The target is a colicin D immunity protein domain-containing protein from Betaproteobacteria.

Target sequence: MSNAAVEYGLLLKKFLDGAISVDEFRVTYFDRFKNEGRLNEPLFNLLDELFGDVDSFTTDQELLDENPEFYLDEKGLREKVQNVANRLSVLIYFENSK

Starting nanobody sequence: QGQLVESGGGLVQPGGSLRLSCADAGSIDGFMIMGWYRQAPGKERELVARITYAGGKIYADFVKGRFTISRDNAKSTLYLQMNSLKPEDTAMYYCAKIEYSDGGEREWYWGQGTRVTVSA

The predicted pose of the binder on its target:
């Protein structure tokens, strides 16, 4: 079993707490996820979902206006990250209770 | 680099259906975002749908439930099932994949496109 879930949880918390910027979060998350080795399937699926959310982030107001169901501004991204962080905590809890 | 090759376009009456396919001659390795875009004459290319490696899907608002994106990672193939087609859907449809470099920069890879014509 890998400590990957805990390490991602720490990264997400740094972003949610404002300790790192959106740009710092994006670069760190992309680099880490694309270089991952083996992850258990529930963790991989959750992080793959977040990868799509981070990909949808933009500062381009025209894109946000034209496709609001697809693109995320910073507030939208933070809401997605909070949701993933909550679900990640649940995964960590179940692994620790085995 | 692999090449994306679209197929399945054609001429169809309003209300009809088409299934587009996109084969990647290279490997769909890693955590790639794939999508379908379209470009009508005189218009800019626009997003139709996007899918993540594990199957997370998002659609442009104009799709309104008529199209379904899917991928088969084992076959390196992306699909777009298009139902209830309208004349406004007439466009060149492009398959795309997005890879991220080590610095987080997006790299876009496009197919050549497949034409869809919806006319009475």
């Amino acid at each position: 079993m890998s400590n990957a879930a805990v390490e991602y949880g720490l990264l997400l918390k740094k972003f949610l707490d404002g300790a790192i910027s959106v740009d710092e979060f994006r670069v760190t998350y992309f680099d880490r996820f694309k270089n991952e080795g083996r992850l258990n399937e529930p963790l991989f699926n959750l992080l793959d979902e977040l990868f799509g959310d981070v990909d949808s982030f933009t500062t381009d107001q025209e894109l946000l206006d034209e496709n609001p169901e697809f693109y995320l501004d910073e507030k939208g991204l933070r809401e997605k990250v909070q949701n993933v962080a909550n679900r990640l905590s649940v995964l960590i809890y179940f692994e620790n209770s085995k | 680099q692999g090449q994306l090759v679209e197929s399945g376009g054609g001429l169809v009456q309003p209300g009809g259906s088409l299934r587009l396919s996109c084969a990647d001659a290279g490997s769909i390795d890693g955590f790639m975002i794939m999508g379908w875009y379209r470009q009508a004459p005189g218009k800019e290319r626009e997003l139709v749908a996007r899918i993540t490696y594990a199957g997370g899907k998002i659609y442009a608002d104009f799709v309104k439930g008529r199209f379904t994106i899917s991928r088969d990672n084992a076959k390196s193939t992306l699909y777009l099932q298009m139902n209830s087609l309208k004349p406004e859907d007439t466009a060149m449809y492009y398959c795309a994949k997005i890879e991220y470099s080590d610095g987080g920069e997006r790299e876009w890879y496009w197919g050549q496109g497949t034409r869809v014509t919806v006319s009475a």

All structures and binding effects described here come from computation rather than measurement.

The first step changes the binder's Arg50 to Tyr, Tyr53 to Arg and Asp102 to Lys, numbering sequentially along the chain. On the target, Arg50 hydrogen-bonds to Ser56 and the Gly52 backbone, Tyr53 touches Phe44 and Asp48, and Asp102 forms a salt bridge with Lys34. The modelled interaction gets far weaker. No reliable binding geometry emerges, though Lys102 would plausibly repel the target's Lys34.

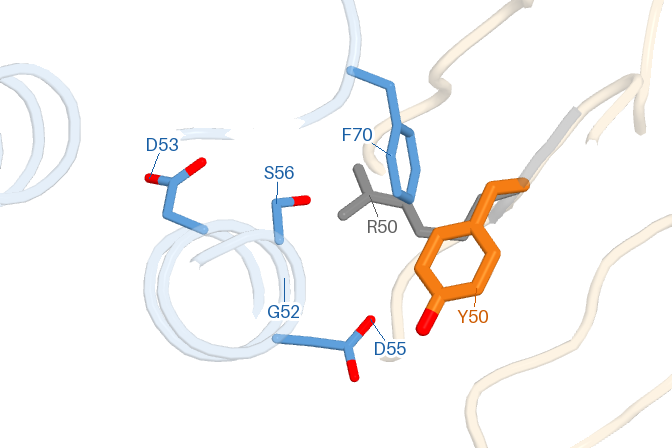
Arg50 to Tyr overlaid on the earlier pose, with the old side chain gray, the new one orange and target residues, including Gly52 and Ser56, blue. Only one of the repeated predictions is pictured each time, with dashes for its possible hydrogen bonds; the text counts only contacts that most of the models share.

Step 2 combines Arg50 to Ser, Asp102 to Glu and Gly104 to Ile; the glycine only grazes the target's Arg26, Phe30 and Asp31. This is expected to hurt binding badly. The binder cannot be placed with confidence, and no single mutation can be blamed.

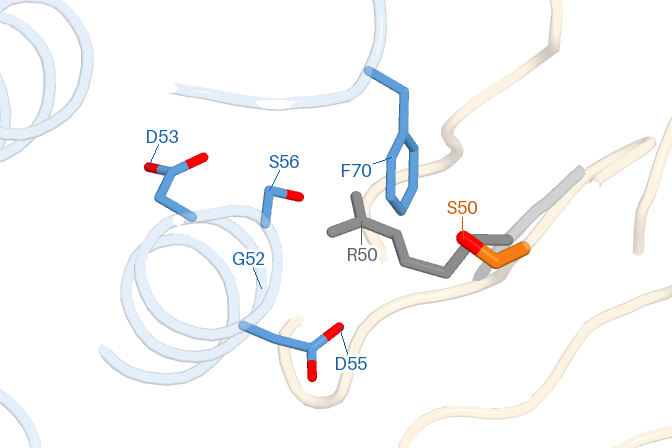
Arg50 to Ser overlaid on the earlier pose, near target Gly52, Asp55 and Ser56.

Next, Arg50 to Met is paired with Ile58 to Leu. Both original residues rest against the target's Phe70. The pair is predicted to impair binding severely, leaving no dependable pose. Since Leu is a conservative replacement, losing Arg50's charge and hydrogen bonds is the likelier cause.

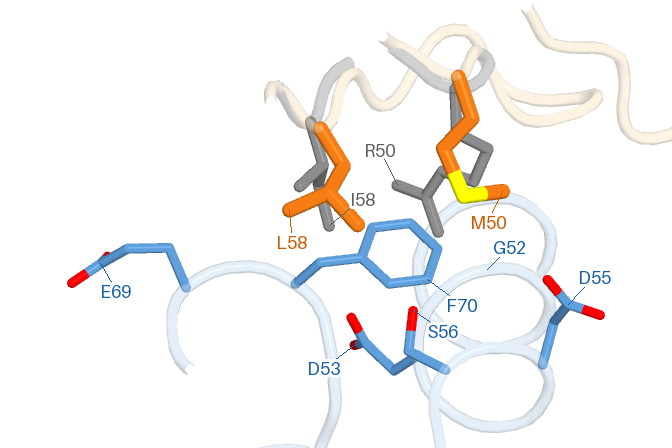
Arg50 to Met and Ile58 to Leu overlaid on the earlier pose, near target Ser56 and Phe70.

Step 4 changes only Ala54 to His. The alanine sits against the target's Asp48 and hydrogen-bonds to it through its backbone. The modelled interaction becomes much weaker and the pose uncertain, probably because a ring does not fit where a methyl group did.

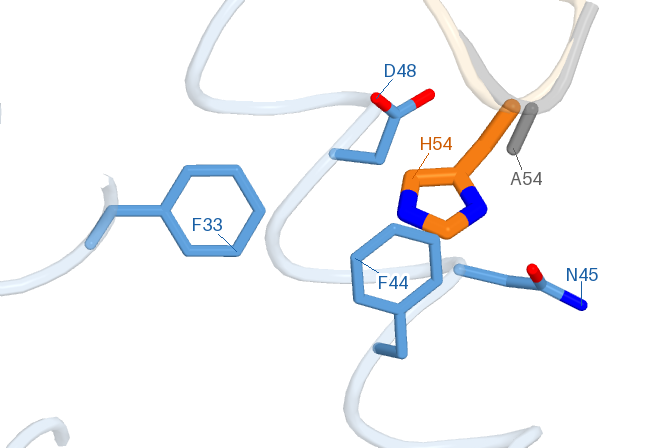
Ala54 to His overlaid on the earlier pose, near target Phe44 and Asp48.

Step 5 changes Gly56 to His, at a position with no lasting target contact. The modelled interaction gets stronger, making this the best design so far. His56 hydrogen-bonds to the target's Asp48 and lies against Glu49, apparently filling unused space with a donor suited to acidic neighbors.

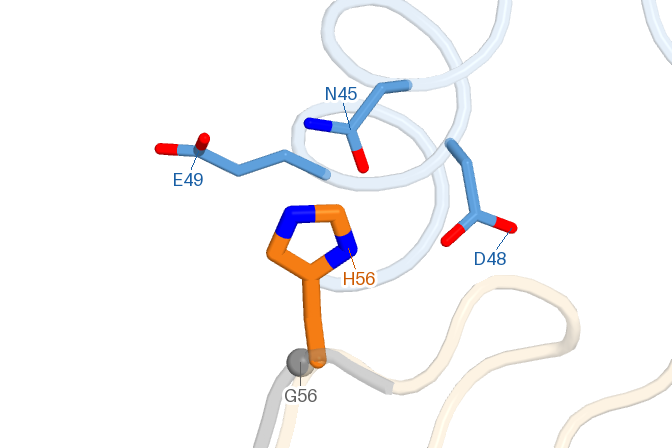
Gly56 to His, with target Asn45, Asp48 and Glu49.

With His56 carried forward, step 6 tries Thr52 to Asn and Gly104 to Phe. Thr52 hydrogen-bonds to target Asp48, and Gly104's backbone now bonds to target Arg26. The mutations are expected to hurt greatly. No trustworthy pose remains; either larger side chain could crowd a close polar contact.

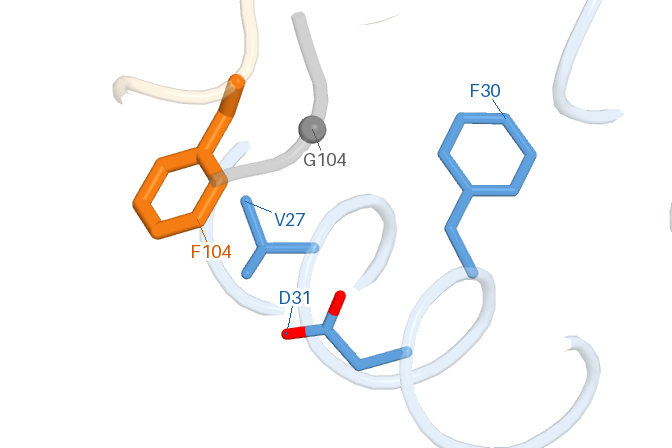
Gly104 to Phe, with target Val27, Phe30 and Asp31.

Thr52 to Arg and His56 to Lys then replace side chains that both hydrogen-bond to the target's Asp48. Predicted binding is sharply impaired, and the complex is uncertain. Positive charge might seem ideal beside an acidic patch, but these long side chains may not reproduce the hydrogen-bond geometry.

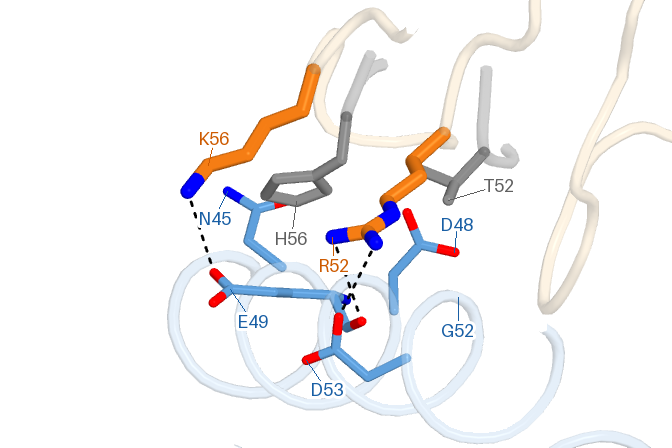
Thr52 to Arg and His56 to Lys, with target Asp48, Glu49 and Asp53.

Step 8 makes three mutations: Ile33 to Leu, Arg50 to Lys and Tyr100 to Leu. On the target, Ile33 touches Phe51 and Asp55, Arg50 bonds to Gly52 and Ser56, and Tyr100 lies against Phe30 and Phe51 while hydrogen-bonding to Asp55. The modelled interaction is about unchanged, and none is kept. Both leucines preserve the hydrophobic contacts, and Lys50 retains the arginine's hydrogen bonds while adding a salt bridge to Asp55. That may offset the lost bonds from Tyr100 to Asp55 and from binder His56 to target Asp48.

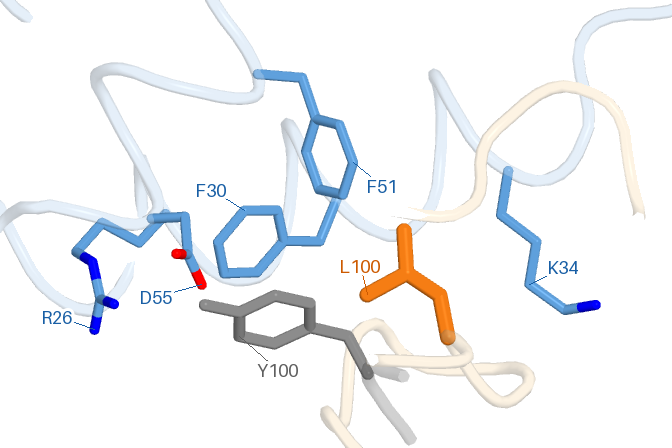
Tyr100 to Leu, with target Phe30, Lys34, Phe51 and Asp55.

Step 9 brings Phe31 to Val, Ile98 to Ala and Arg106 to Gln. Phe31 leans on the target's Phe33 and Lys34, Ile98 brushes its Asp55, and Arg106 holds that aspartate by a salt bridge and a hydrogen bond. The set is predicted to impair binding heavily. Without a credible pose, lost packing and lost charge pairing cannot be told apart.

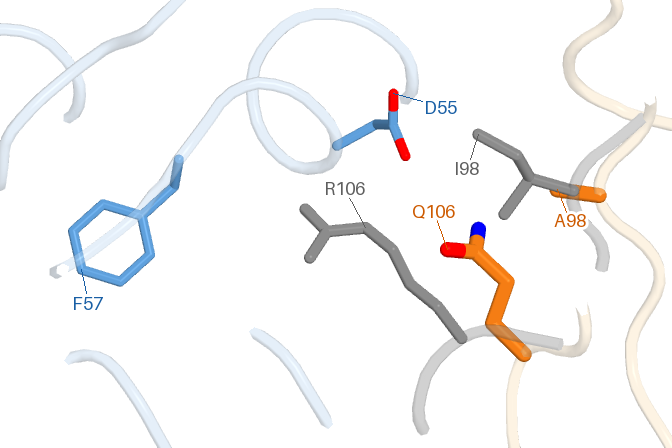
Arg106 to Gln and Ile98 to Ala overlaid on the earlier pose, near target Asp55 and Phe57.

Step 10 changes Gly30 to Arg, where the glycine makes no consistent target contact. Predicted binding stays about level, so the mutation is set aside. Arg30 reaches the target's Phe44, but binder Tyr53 loses its backbone hydrogen bond to target Asp48, perhaps an even trade.

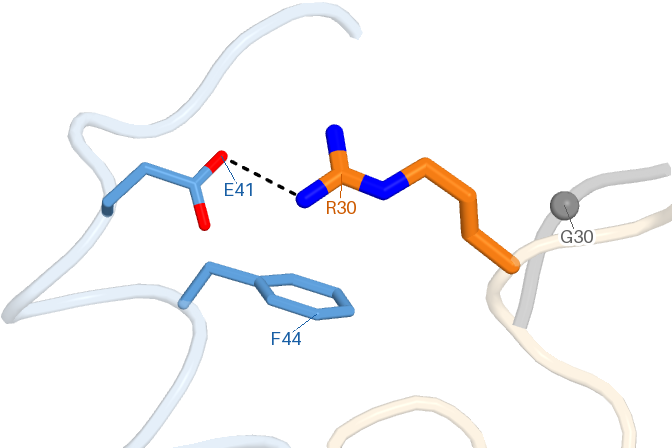
Gly30 to Arg near target Glu41 and Phe44, with the old binder overlaid on the new pose.

Gly30 to Arg returns in step 11 alongside Ile58 to Lys, which replaces a hydrophobic contact with the target's Phe70. The modelled interaction gets far stronger, and both mutations enter the best design so far. Lys58 still lies along Phe70, but also forms a salt bridge with target Asp53 and hydrogen-bonds to Ser56 and the Phe70 backbone. Because Arg30 alone changes little, Lys58 probably supplies the gain: its carbon chain suits the ring while its charged tip suits the polar groups.

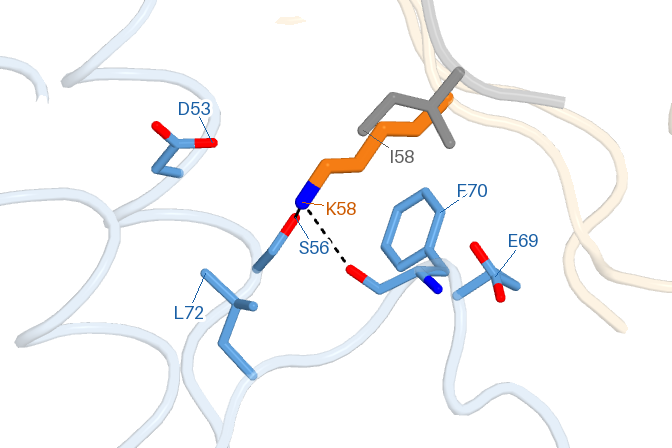
Ile58 to Lys, with target Asp53, Ser56 and Phe70.

Step 12 pairs Phe31 to Val with Arg106 to Glu, altering the ring beside target Phe33 and Lys34 and the salt bridge to target Asp55. Little change in binding is expected, and neither is kept. Val31 loses contact and Glu106 puts like charge near Asp55, so the contacts explain this poorly, although binder Arg50 switches to Asp55 and may compensate.

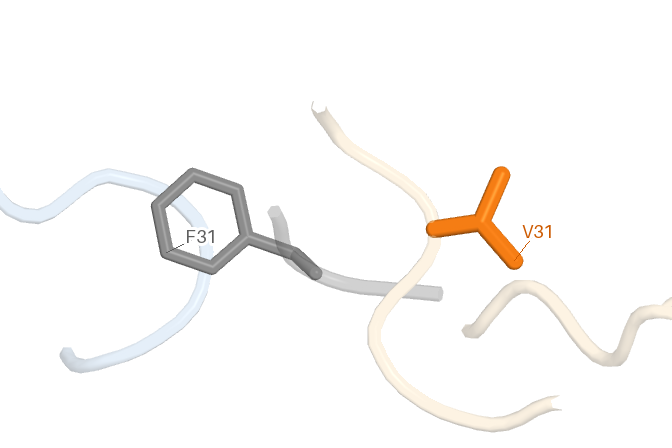
Phe31 to Val, with the old binder overlaid on the new pose and no target residue close enough to draw.

Step 13 tries Arg30 to Ser and Tyr100 to Phe. Arg30 touches target Phe44, while Tyr100 meets target Phe30, Phe51 and Asp55. Together the mutations are expected to hurt. Ser30 makes no stable contact, and Phe100 keeps its aromatic neighbors but loses the Asp55 hydrogen bond. Either loss could matter, though step 8 suggests that this bond is dispensable in some settings.

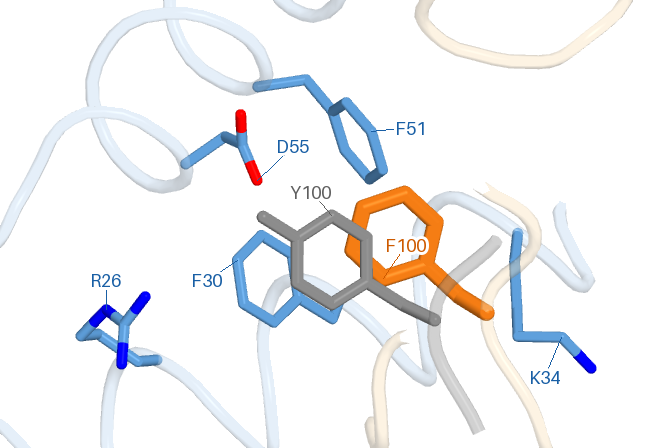
Tyr100 to Phe, with target Phe30, Phe51 and Asp55.

In step 14, Tyr100 to Phe joins Ile33 to Trp and Tyr53 to Met. Ile33 sits against target Phe51 and Asp55, and Tyr53 against target Phe44. The modelled interaction gets far weaker. Trp33 and Met53 keep those partners, but Phe100 loses target Phe30 as well as Asp55. Bulky Trp33 may disturb the shared patch around Phe51, though its effect is not isolated.

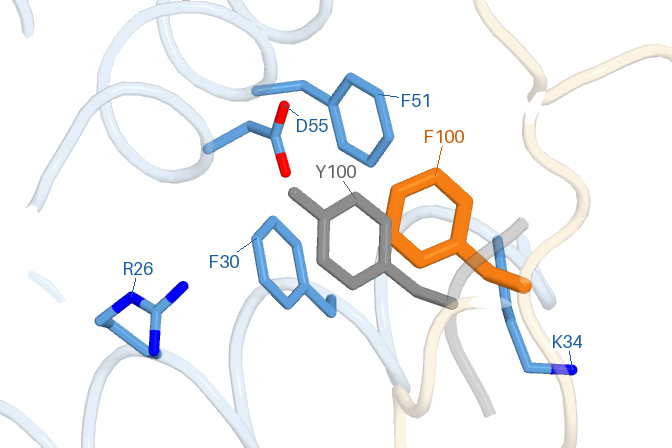
Tyr100 to Phe, with target Phe30, Lys34 and Phe51.

Step 15 changes Met32 to Asn, Lys57 to Ala and Ser101 to Leu. The first two have no persistent target contact, and Ser101 just skims target Lys34. The combination is predicted to improve binding and becomes the best design so far. The new side chains hardly meet the target, so the effect may be indirect. Binder Phe31 gains contact with target Glu36, binder Thr52 settles against target Asp48, and binder Arg50 trades target Gly52 and Ser56 for a salt bridge with Asp55. No one mutation can be credited.

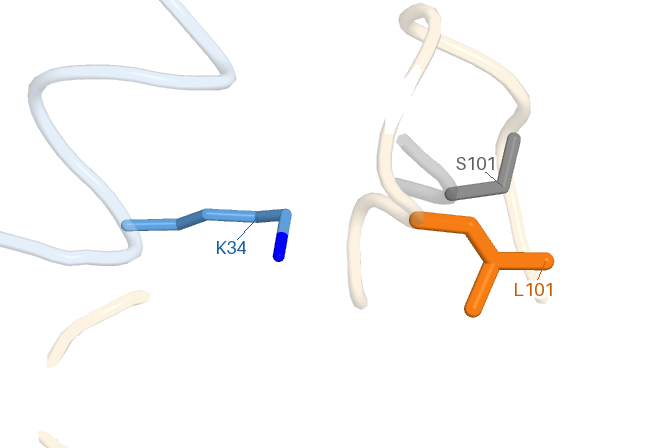
Ser101 to Leu, with target Lys34.

From that design, step 16 changes Arg30 to Lys, at the contact with target Phe44. Predicted binding is essentially unchanged, and Arg30 stays. Lys30 only brushes the ring, suggesting that this contact contributes little.

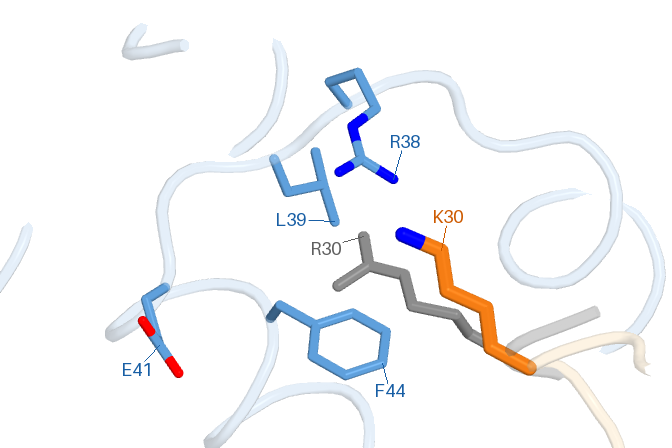
Arg30 to Lys, with target Glu41 and Phe44.

The best design overall comes from step 15 and carries Arg30, Asn32, His56, Ala57, Lys58 and Leu101. Its modelled interaction is far stronger than the starting design's, and its interface is predicted with confidence.

Final sequence: QGQLVESGGGLVQPGGSLRLSCADAGSIDRFNIMGWYRQAPGKERELVARITYAGHAKYADFVKGRFTISRDNAKSTLYLQMNSLKPEDTAMYYCAKIEYLDGGEREWYWGQGTRVTVSA

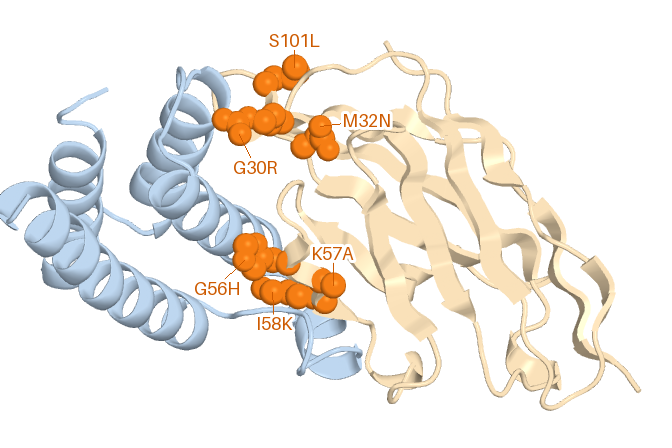
The whole final complex, with the target pale blue, the binder pale orange and side chains that differ from the start as orange spheres.

Against this target, the predictions favor well-placed positive charges and hydrogen-bond donors, supported by hydrophobic contacts. The clearest preference is Lys at binder position 58, reaching target Asp53, Ser56 and Phe70. Position 50 appears to need Arg or Lys, near target Asp55. Around target Asp48, the favored binder residues are Thr52, a small Ala54 and His56. Moderately sized hydrophobic side chains suit the target's Phe30 and Phe51 patch: Ile at 33 and Tyr at 100, with leucines tolerated alongside Lys50. Binder Tyr53 covers target Phe44, and binder Asp102 pairs with target Lys34. The binder's Asn32, Ala57 and Leu101 are favored as a set, while positions 30, 31 and 106 look more forgiving once Lys58 is present.

The predictions disfavor His at binder position 54. Less certainly, because these mutations come in combinations, they also disfavor an uncharged residue at 50, Trp at 33, larger side chains at 52 or 104, and long basic side chains crowded around the target's Asp48.